# Fitting a nanobody to a helical patch on a beta-lactamase

How does a binder grip a surface that offers few polar handles? The site on this beta-lactamase from Gigaspora margarita is helical and largely nonpolar, mixing aromatic rings and branched side chains with small alanines. The binder, a nanobody, has to cover this uneven ground without crowding it.

Target sequence, possibly a single domain of the protein: MIAKDVKGLETYILFIEGATKAAAEDAFKNKNKLQNNELKNVYKIFDALSKSQFSFVKEIGNFYKGCFYHHSIGEYKKDKKKAIECFKIAANKDLTTKATTAKQQLTELKVPIENKIILYY

Starting nanobody: QVQLQESGGGLVQAGGSLRLSCVASGRSVSNDVMVWFRQAPGKERKFVAAIWGGQTPYAESVKGRFTISRDNAKNTVHLQMNSLKPEDTAVYYCHSIDLLSFKHYWGKGTQVTVSS

Predicted structure:
């Protein structure tokens, strides 16, 4: 960090985004128990995180946004183009395990729909 | 209607202590991120401390002197301020963030004045 006093704002932002991420991941883990309005709020959280100035938070936000479009969660219809956009961003810098998972999803999405989808993940 | 009400501010000599409280009403804040900010005259609002999920990050300027804590039974967050310095003089604001709705709530602030 550049200066101690300037770090205060960055600490606040990172802590809020981290806590928000943790809460949203927990809600996503229990998504089968959520109603559509609750799922919309979870998506909005990941959408906000996908725009974070902290690359590892952005990675996680984009991964879960991609999941919403890849798996047709809630009112979010399957959209292969949007899923690929999100997973590419999530895979870009390899800062978290979600980058590895995003790369696996990109591989699956670029493979024609055939028996090759069983390729290991 | 959600409200945050700070208390515990006042005038204290350098080296002294104060304990701030922020009581929330209208909703439970037990799962919120709770934050203290402060704003000195003519300056921008600055982060002081936060609490959530067993973690309590602090601004470097207050680390070791201030302690944030929460009492969920009373829907309250506290800031224990020890070894106060004139540069700690500010209005202290309580801030809560509902992690499910992204709504942010602010208190009206409590004045802390530290004389030399």
């Amino acid at each position: 960090m550049i200066a101690k006093d300037v770090k205060g704002l960055e600490t606040y932002i990172l802590f809020i985004e981290g806590a928000t991420k943790a809460a949203a991941e927990d809600a996503f883990k229990n998504k089968n128990k959520l109603q559509n309005n609750e799922l919309k709020n979870v998506y909005k959280i990941f959408d906000a995180l996908s725009k974070s100035q902290f690359s590892f938070v952005k990675e996680i936000g984009n991964f879960y946004k991609g999941c919403f479009y890849h798996h047709s969660i809630g009112e979010y219809k399957k959209d292969k183009k949007k899923a690929i956009e999100c997973f590419k961003i999530a895979a870009n810098k390899d800062l978290t395990t979600k980058a590895t998972t995003a790369k696996q999803q990109l591989t699956e999405l670029k493979v024609p729909i055939e028996n090759k989808i069983i390729l290991y993940y | 209607q959600v409200q945050l009400q700070e208390s515990g501010g006042g005038l204290v000599q350098a080296g002294g202590s104060l304990r701030l409280s922020c009581v929330a009403s209208g909703r439970s804040v037990s799962n919120d991120v709770m934050v203290w900010f402060r704003q000195a005259p003519g300056k921008e609002r600055k982060f002081v401390a936060a609490i959530w999920g067993g973690q309590t990050p602090y601004a470097e300027s207050v680390k070791g002197r201030f302690t944030i804590s929460r009492d969920n039974a009373k829907n309250t967050v506290h800031l224990q301020m020890n070894s106060l310095k004139p540069e700690d003089t500010a209005v202290y604001y309580c801030h809560s963030i509902d992690l499910l709705s992204f709504k942010h709530y602010w208190g009206k602030g409590t004045q802390v004045t530290v004389s030399s």

Every structure and outcome here comes from computation, not from measurement. Residues are numbered sequentially along each chain, not by an antibody scheme. Each trial makes swaps in the parent, the best design so far.

## Trial 1: H95Y/F102W

Q: In the binder's CDR3, H95 packs against and hydrogen-bonds to target Y12, while F102 rests on target T20. What do larger rings do?

A: They are predicted to impair binding. No reliable bound structure emerges, so crowding is only a possible reason.

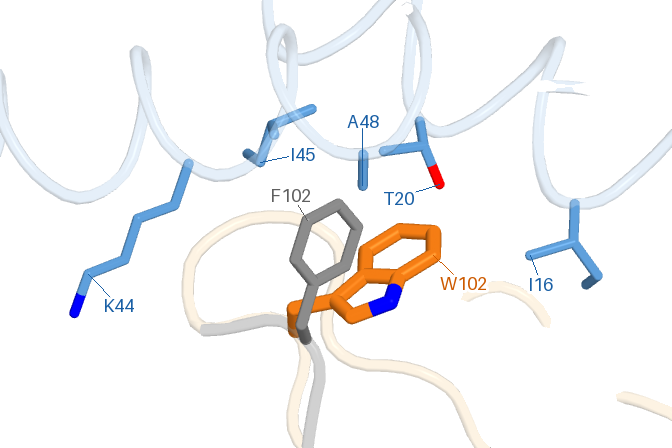
F102W overlaid on the parent's pose near target I16, T20 and I45, with the old side chain gray, the new one orange and target residues blue. Dashes in these pictures mark polar contacts in a single prediction; only those that persist from model to model count as bonds in the text.

## Trial 2: P57M/I97M/F102I

Q: Binder P57, in CDR2, touches target F15; I97 touches target Y12 and I16; and F102 touches target T20. How do two methionines and an isoleucine fare?

A: The predicted loss is large, and the binder's placement becomes uncertain. Flexible methionines may hold a shape less well than the rigid or branched residues they replace.

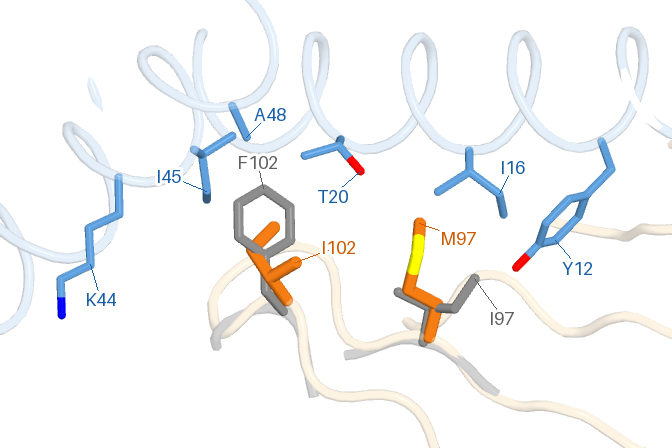
F102I and I97M overlaid on the parent's pose, near target Y12, I16 and T20.

## Trial 3: A50L/Q55L

Q: Binder A50 and Q55, both in CDR2, lie against target F15. What happens with leucine at both?

A: Binding is predicted to suffer greatly, with no dependable pose. Leucine suits an aromatic neighbor chemically, so the trouble may be shape.

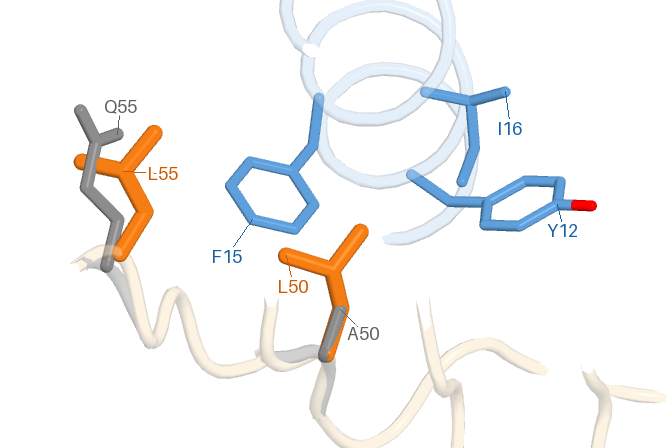
Q55L and A50L overlaid on the parent's pose, around target F15.

## Trial 4: P57Y/L100F

Q: Binder P57 sits on target F15, and L100 in CDR3 only grazes target N41 and I45. What comes of making both aromatic?

A: A large predicted loss follows. The complex is too uncertain to show whether either ring lacks room.

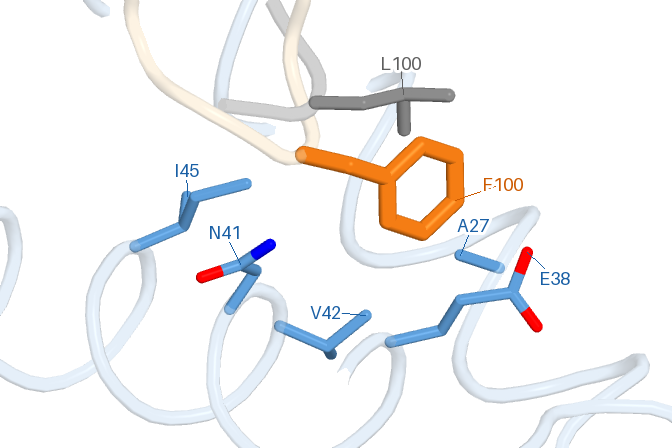
L100F near target A27, N41 and I45.

## Trial 5: P57D/L99V

Q: Binder P57 contacts target F15, and L99 in CDR3 spans target A19, T20 and A23. How do aspartate and valine compare?

A: They are predicted to impair binding severely, leaving no trustworthy pose. A charge beside a nonpolar ring could be costly, and valine has less reach than leucine.

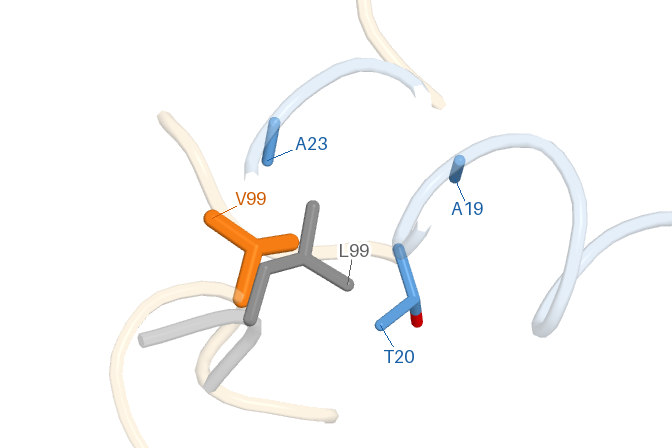
L99V overlaid on the parent's pose, beside target A19, T20 and A23.

## Trial 6: V35T/L99I

Q: Binder V35, in CDR1, packs against target Y12, and L99 covers target A19, T20 and A23. What do two swaps of similar size bring?

A: They bring a predicted gain, and this design becomes the parent. T35 keeps target Y12, I99 keeps target T20 and A23, and binder L100 now reaches target A23. Binder H95 loses its packing and hydrogen bond with target Y12, and binder F47 leaves target T11. A small reseating toward CDR3 may outweigh those losses, though neither swap can be credited alone.

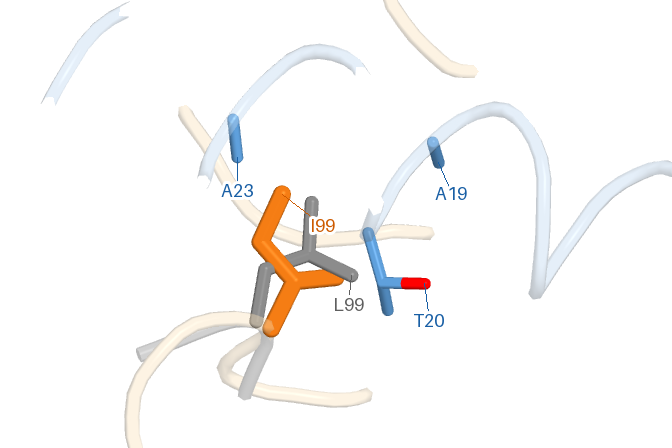
L99I beside target A19, T20 and A23.

## Trial 7: P57A/D98V/F102L

Q: Binder P57 touches target F15, D98 in CDR3 has no steady partner, and F102 touches target T20. What if all three become aliphatic?

A: This is predicted to improve binding, and all three swaps carry forward. A57 retains target F15, and V98 still has no steady contact. L102 lies against target N41, K44 and I45, while binder L100 adds packing on target A27 and a backbone hydrogen bond to target N41. The benefit plausibly comes from CDR3 settling onto this further stretch of helix.

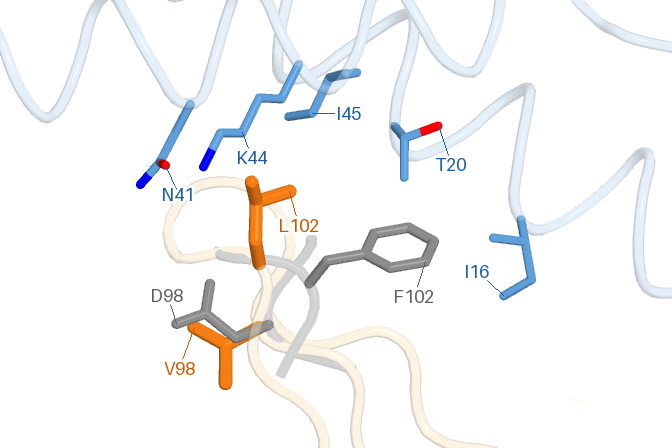
F102L and D98V near target T20, N41, K44 and I45.

## Trial 8: A57G/Y58Q/L102F

Q: Binder A57 rests on target F15, Y58 in CDR2 brushes target T11, and L102 meets target N41, K44 and I45. How do glycine, glutamine and phenylalanine do?

A: The result is a predicted loss. G57 only skims target F15, Q58 still brushes target T11, and F102 shifts to target T20 and V57. Binder L100 trades target A27 for I45, binder I97 loses target I16, and binder I99 loses target A23. The ring may be pulling CDR3 out of place.

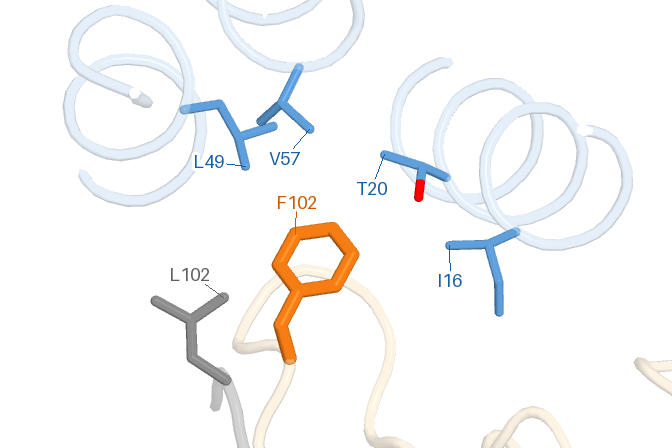
L102F near target I16, T20, L49 and V57, with the parent overlaid on the new pose.

## Trial 9: W52L/S101L

Q: Binder W52, in CDR2, covers target F15, A19 and A22, while S101 in CDR3 grazes target N41. What does leucine do at each?

A: The pair is predicted to impair binding. L52 keeps target F15 and A19 but misses A22, and L101 finds no steady partner. Tryptophan's broad ring probably covers this stretch better.

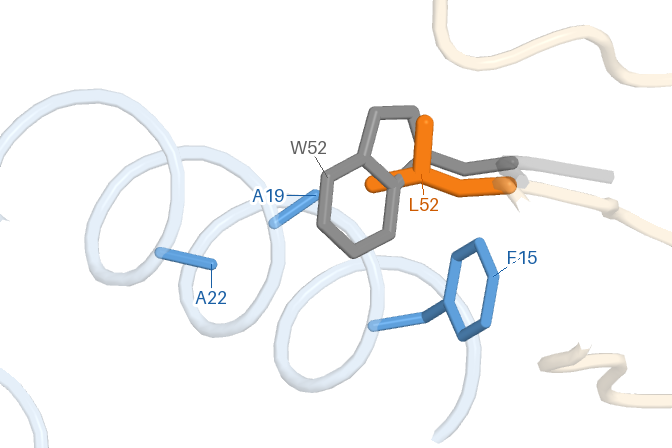
W52L against target F15, A19 and A22.

## Trial 10: A50V/Q55W

Q: Binder A50 and Q55 both contact target F15. What is the effect of valine and tryptophan?

A: Predicted binding is essentially unchanged, so the parent stays. Both residues keep target F15, V50 adds target Y12, and binder F37 picks up target I2. The contacts do not explain why this extra packing earns nothing.

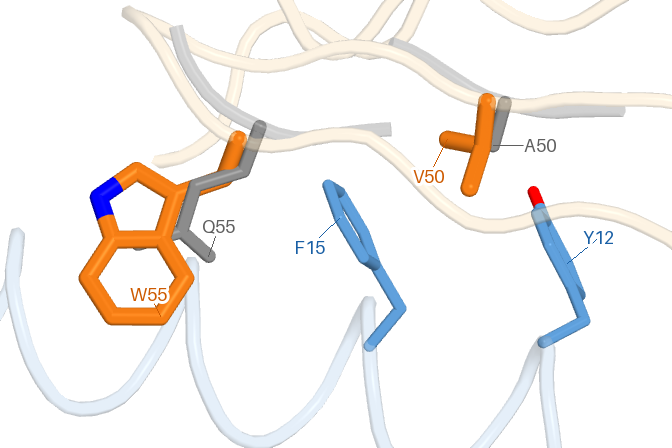
A50V and Q55W beside target Y12 and F15.

## Trial 11: L100I/L102F

Q: Binder L100 packs on target A23 and A27, with its backbone hydrogen-bonded to target N41. L102 meets target N41, K44 and I45. How do isoleucine and phenylalanine serve?

A: They give a predicted loss. I100 keeps its predecessor's contacts and adds target E38 and V42, but F102 misses target K44, and binder I97 loses target I16. That last contact also vanishes in trial 8, suggesting that a ring at 102 disturbs the loop.

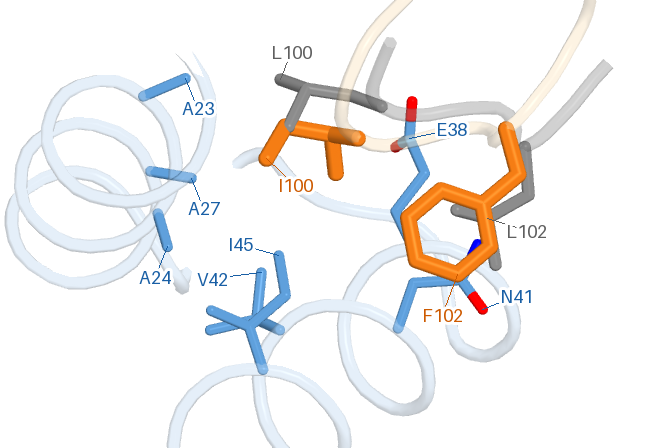
L100I and L102F near target A23, A27, N41 and I45.

## Trial 12: I99L/L100A

Q: In the parent, binder I99 spans target A19, T20 and A23, and L100 holds target A23, A27 and N41. What follows from leucine and alanine?

A: Binding is predicted to weaken. L99 keeps only target A19, and A100 touches only target I45. Binder W52 gains target A23, but binder L102 loses all its partners. These neighboring CDR3 side chains appear to seat one another.

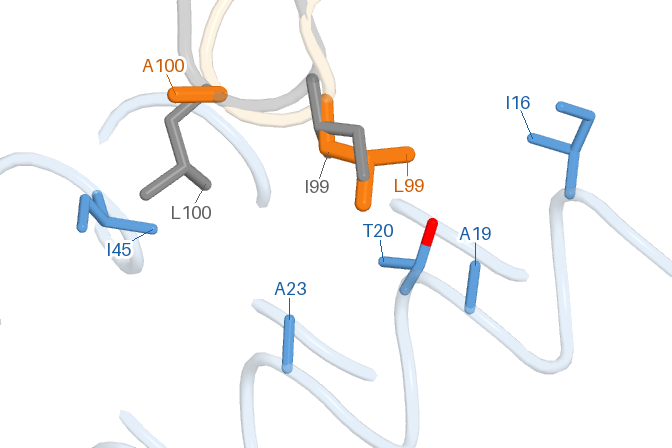
I99L and L100A near target A19, A23 and I45, with the parent overlaid on the new pose.

## Trial 13: T56K/L100I

Q: Binder T56, in CDR2, skims target F15, and L100 engages target A23, A27 and N41. What do lysine and isoleucine change?

A: The swaps produce a predicted loss. K56 also just skims target F15. I100 only grazes target A27, N41 and I45, without the hydrogen bond, and binder L102 loses target N41. Given its different contacts in trial 11, isoleucine may seat less consistently than leucine.

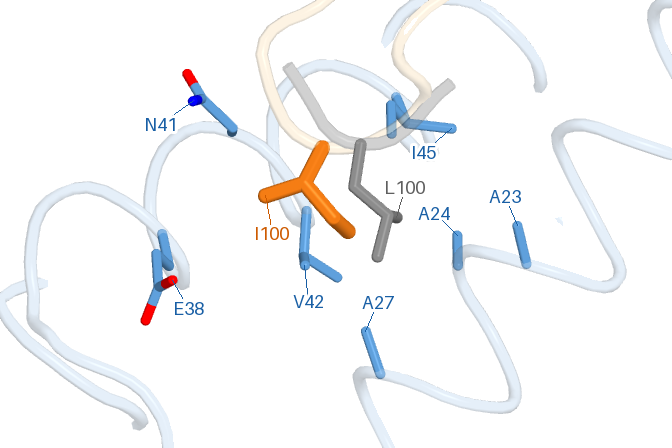
L100I among target A23, A27, N41 and I45.

## Trial 14: V33Y/L102G

Q: Binder V33, in CDR1, lies on target F15 and I16, and L102 on target N41, K44 and I45. What if one grows and the other loses its side chain?

A: A large loss is predicted, and no pose is convincing. Tyrosine may crowd the helix, while glycine gives up packing and could loosen CDR3.

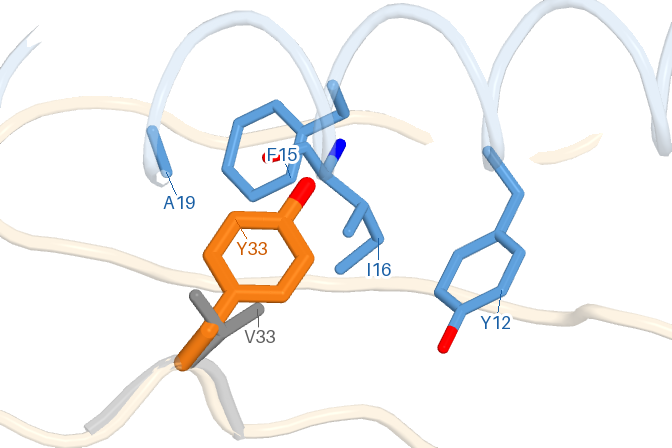
V33Y overlaid on the parent's pose, near target F15, I16 and A19.

## Trial 15: T35Q/I97P

Q: Binder T35 contacts target Y12, and I97 contacts target I16. How do glutamine and proline fare?

A: They are predicted to impair binding greatly. Q35 packs on target Y12 and adds a hydrogen bond to it, but P97 has no steady contact, and binder V33 loses target F15 and I16. The new bond apparently cannot repay the lost nonpolar packing, and proline may also distort the loop.

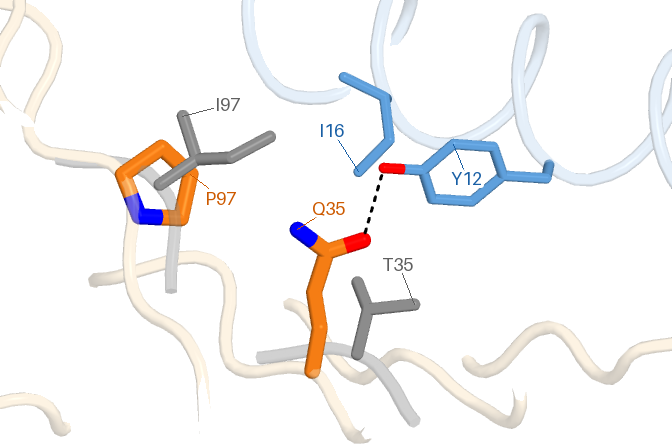
T35Q and I97P beside target Y12 and I16.

## Trial 16: T35E/T56V/I99F

Q: Binder T35 touches target Y12, T56 grazes target F15, and I99 spans target A19, T20 and A23. What do glutamate, valine and phenylalanine do?

A: The prediction is a large loss, with no credible placement. A buried charge at 35 or an oversized ring at 99 could be responsible.

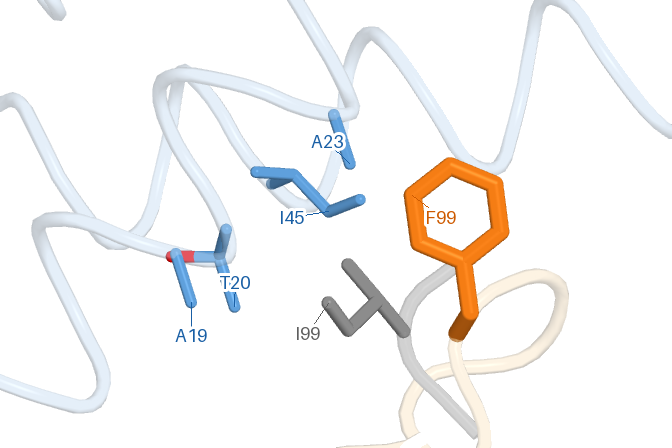
I99F overlaid on the parent's pose, near target A19, T20 and A23.

## Trial 17: T35W/W52V

Q: Binder T35 meets target Y12, and W52 covers target F15, A19 and A22. What happens when tryptophan arrives at one position and leaves the other?

A: Predicted binding falls sharply, and the pose is unresolved. Position 35 may lack room for the ring, and valine probably cannot cover what W52 does.

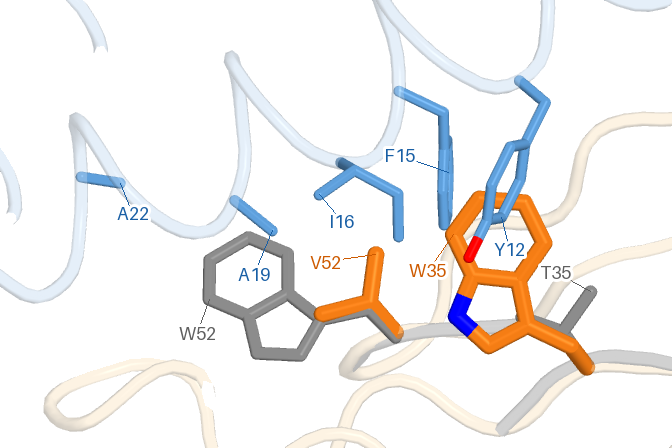
W52V and T35W overlaid on the parent's pose, near target Y12, F15 and A22.

## Trial 18: V33I/I97F

Q: Binder V33 packs on target F15 and I16, and I97 on target I16. What comes of enlarging both?

A: The outcome is a predicted gain, and both swaps are kept. I33 holds target F15 and I16 and extends to A19, whereas F97 only brushes target T20. Isoleucine's extra carbon may fill a gap, though phenylalanine could also help by supporting the loop.

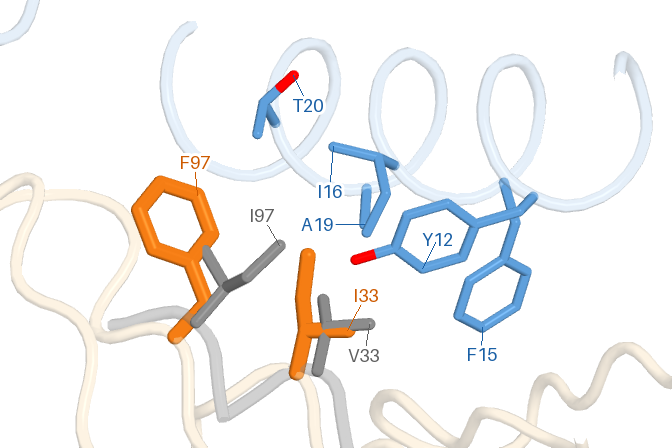
V33I and I97F near target F15, I16, A19 and T20.

## What this target wants

The best design comes from trial 18 and carries V33I/V35T/P57A/I97F/D98V/L99I/F102L. It shows a large predicted gain over the start, with a confidently modelled interface.

Final nanobody: QVQLQESGGGLVQAGGSLRLSCVASGRSVSNDIMTWFRQAPGKERKFVAAIWGGQTAYAESVKGRFTISRDNAKNTVHLQMNSLKPEDTAVYYCHSFVILSLKHYWGKGTQVTVSS

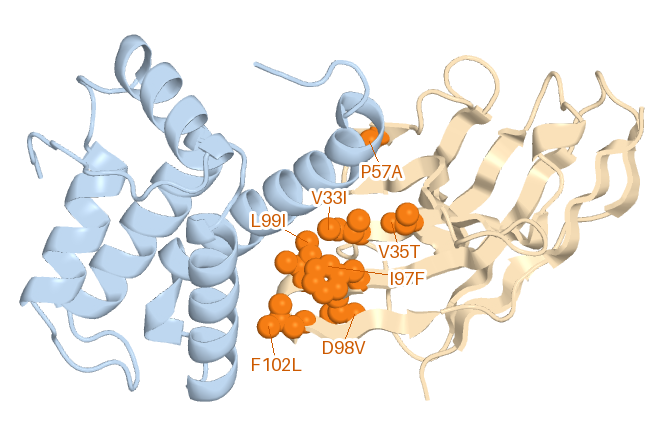
The final complex, with the target pale blue, the binder pale orange and side chains that differ from the start as orange spheres.

The predictions favor closely fitted, mostly nonpolar packing. Target Y12 takes a compact, uncharged residue at binder position 35, alongside framework F37 and F47. Target F15 is surrounded by binder I33, A50, W52, Q55 and A57. Here the models prefer a branched aliphatic side chain at 33, a small one at 57 and a broad ring at 52 that reaches target A22.

In CDR3, the predictions favor medium aliphatic side chains: I99 over target A19, T20 and A23; L100 over target A23 and A27, with its backbone bonded to target N41; and L102 against target N41, K44 and I45.

Because the swaps come in groups, the cautions are inferences. The predictions disfavor long or charged side chains at binder 35 and 57, rings at 33, 99 and 102, proline at 97, and shrinking 52, 100 or the leucine at 102. An added contact or hydrogen bond is no guarantee of a predicted gain, especially when neighboring packing is lost.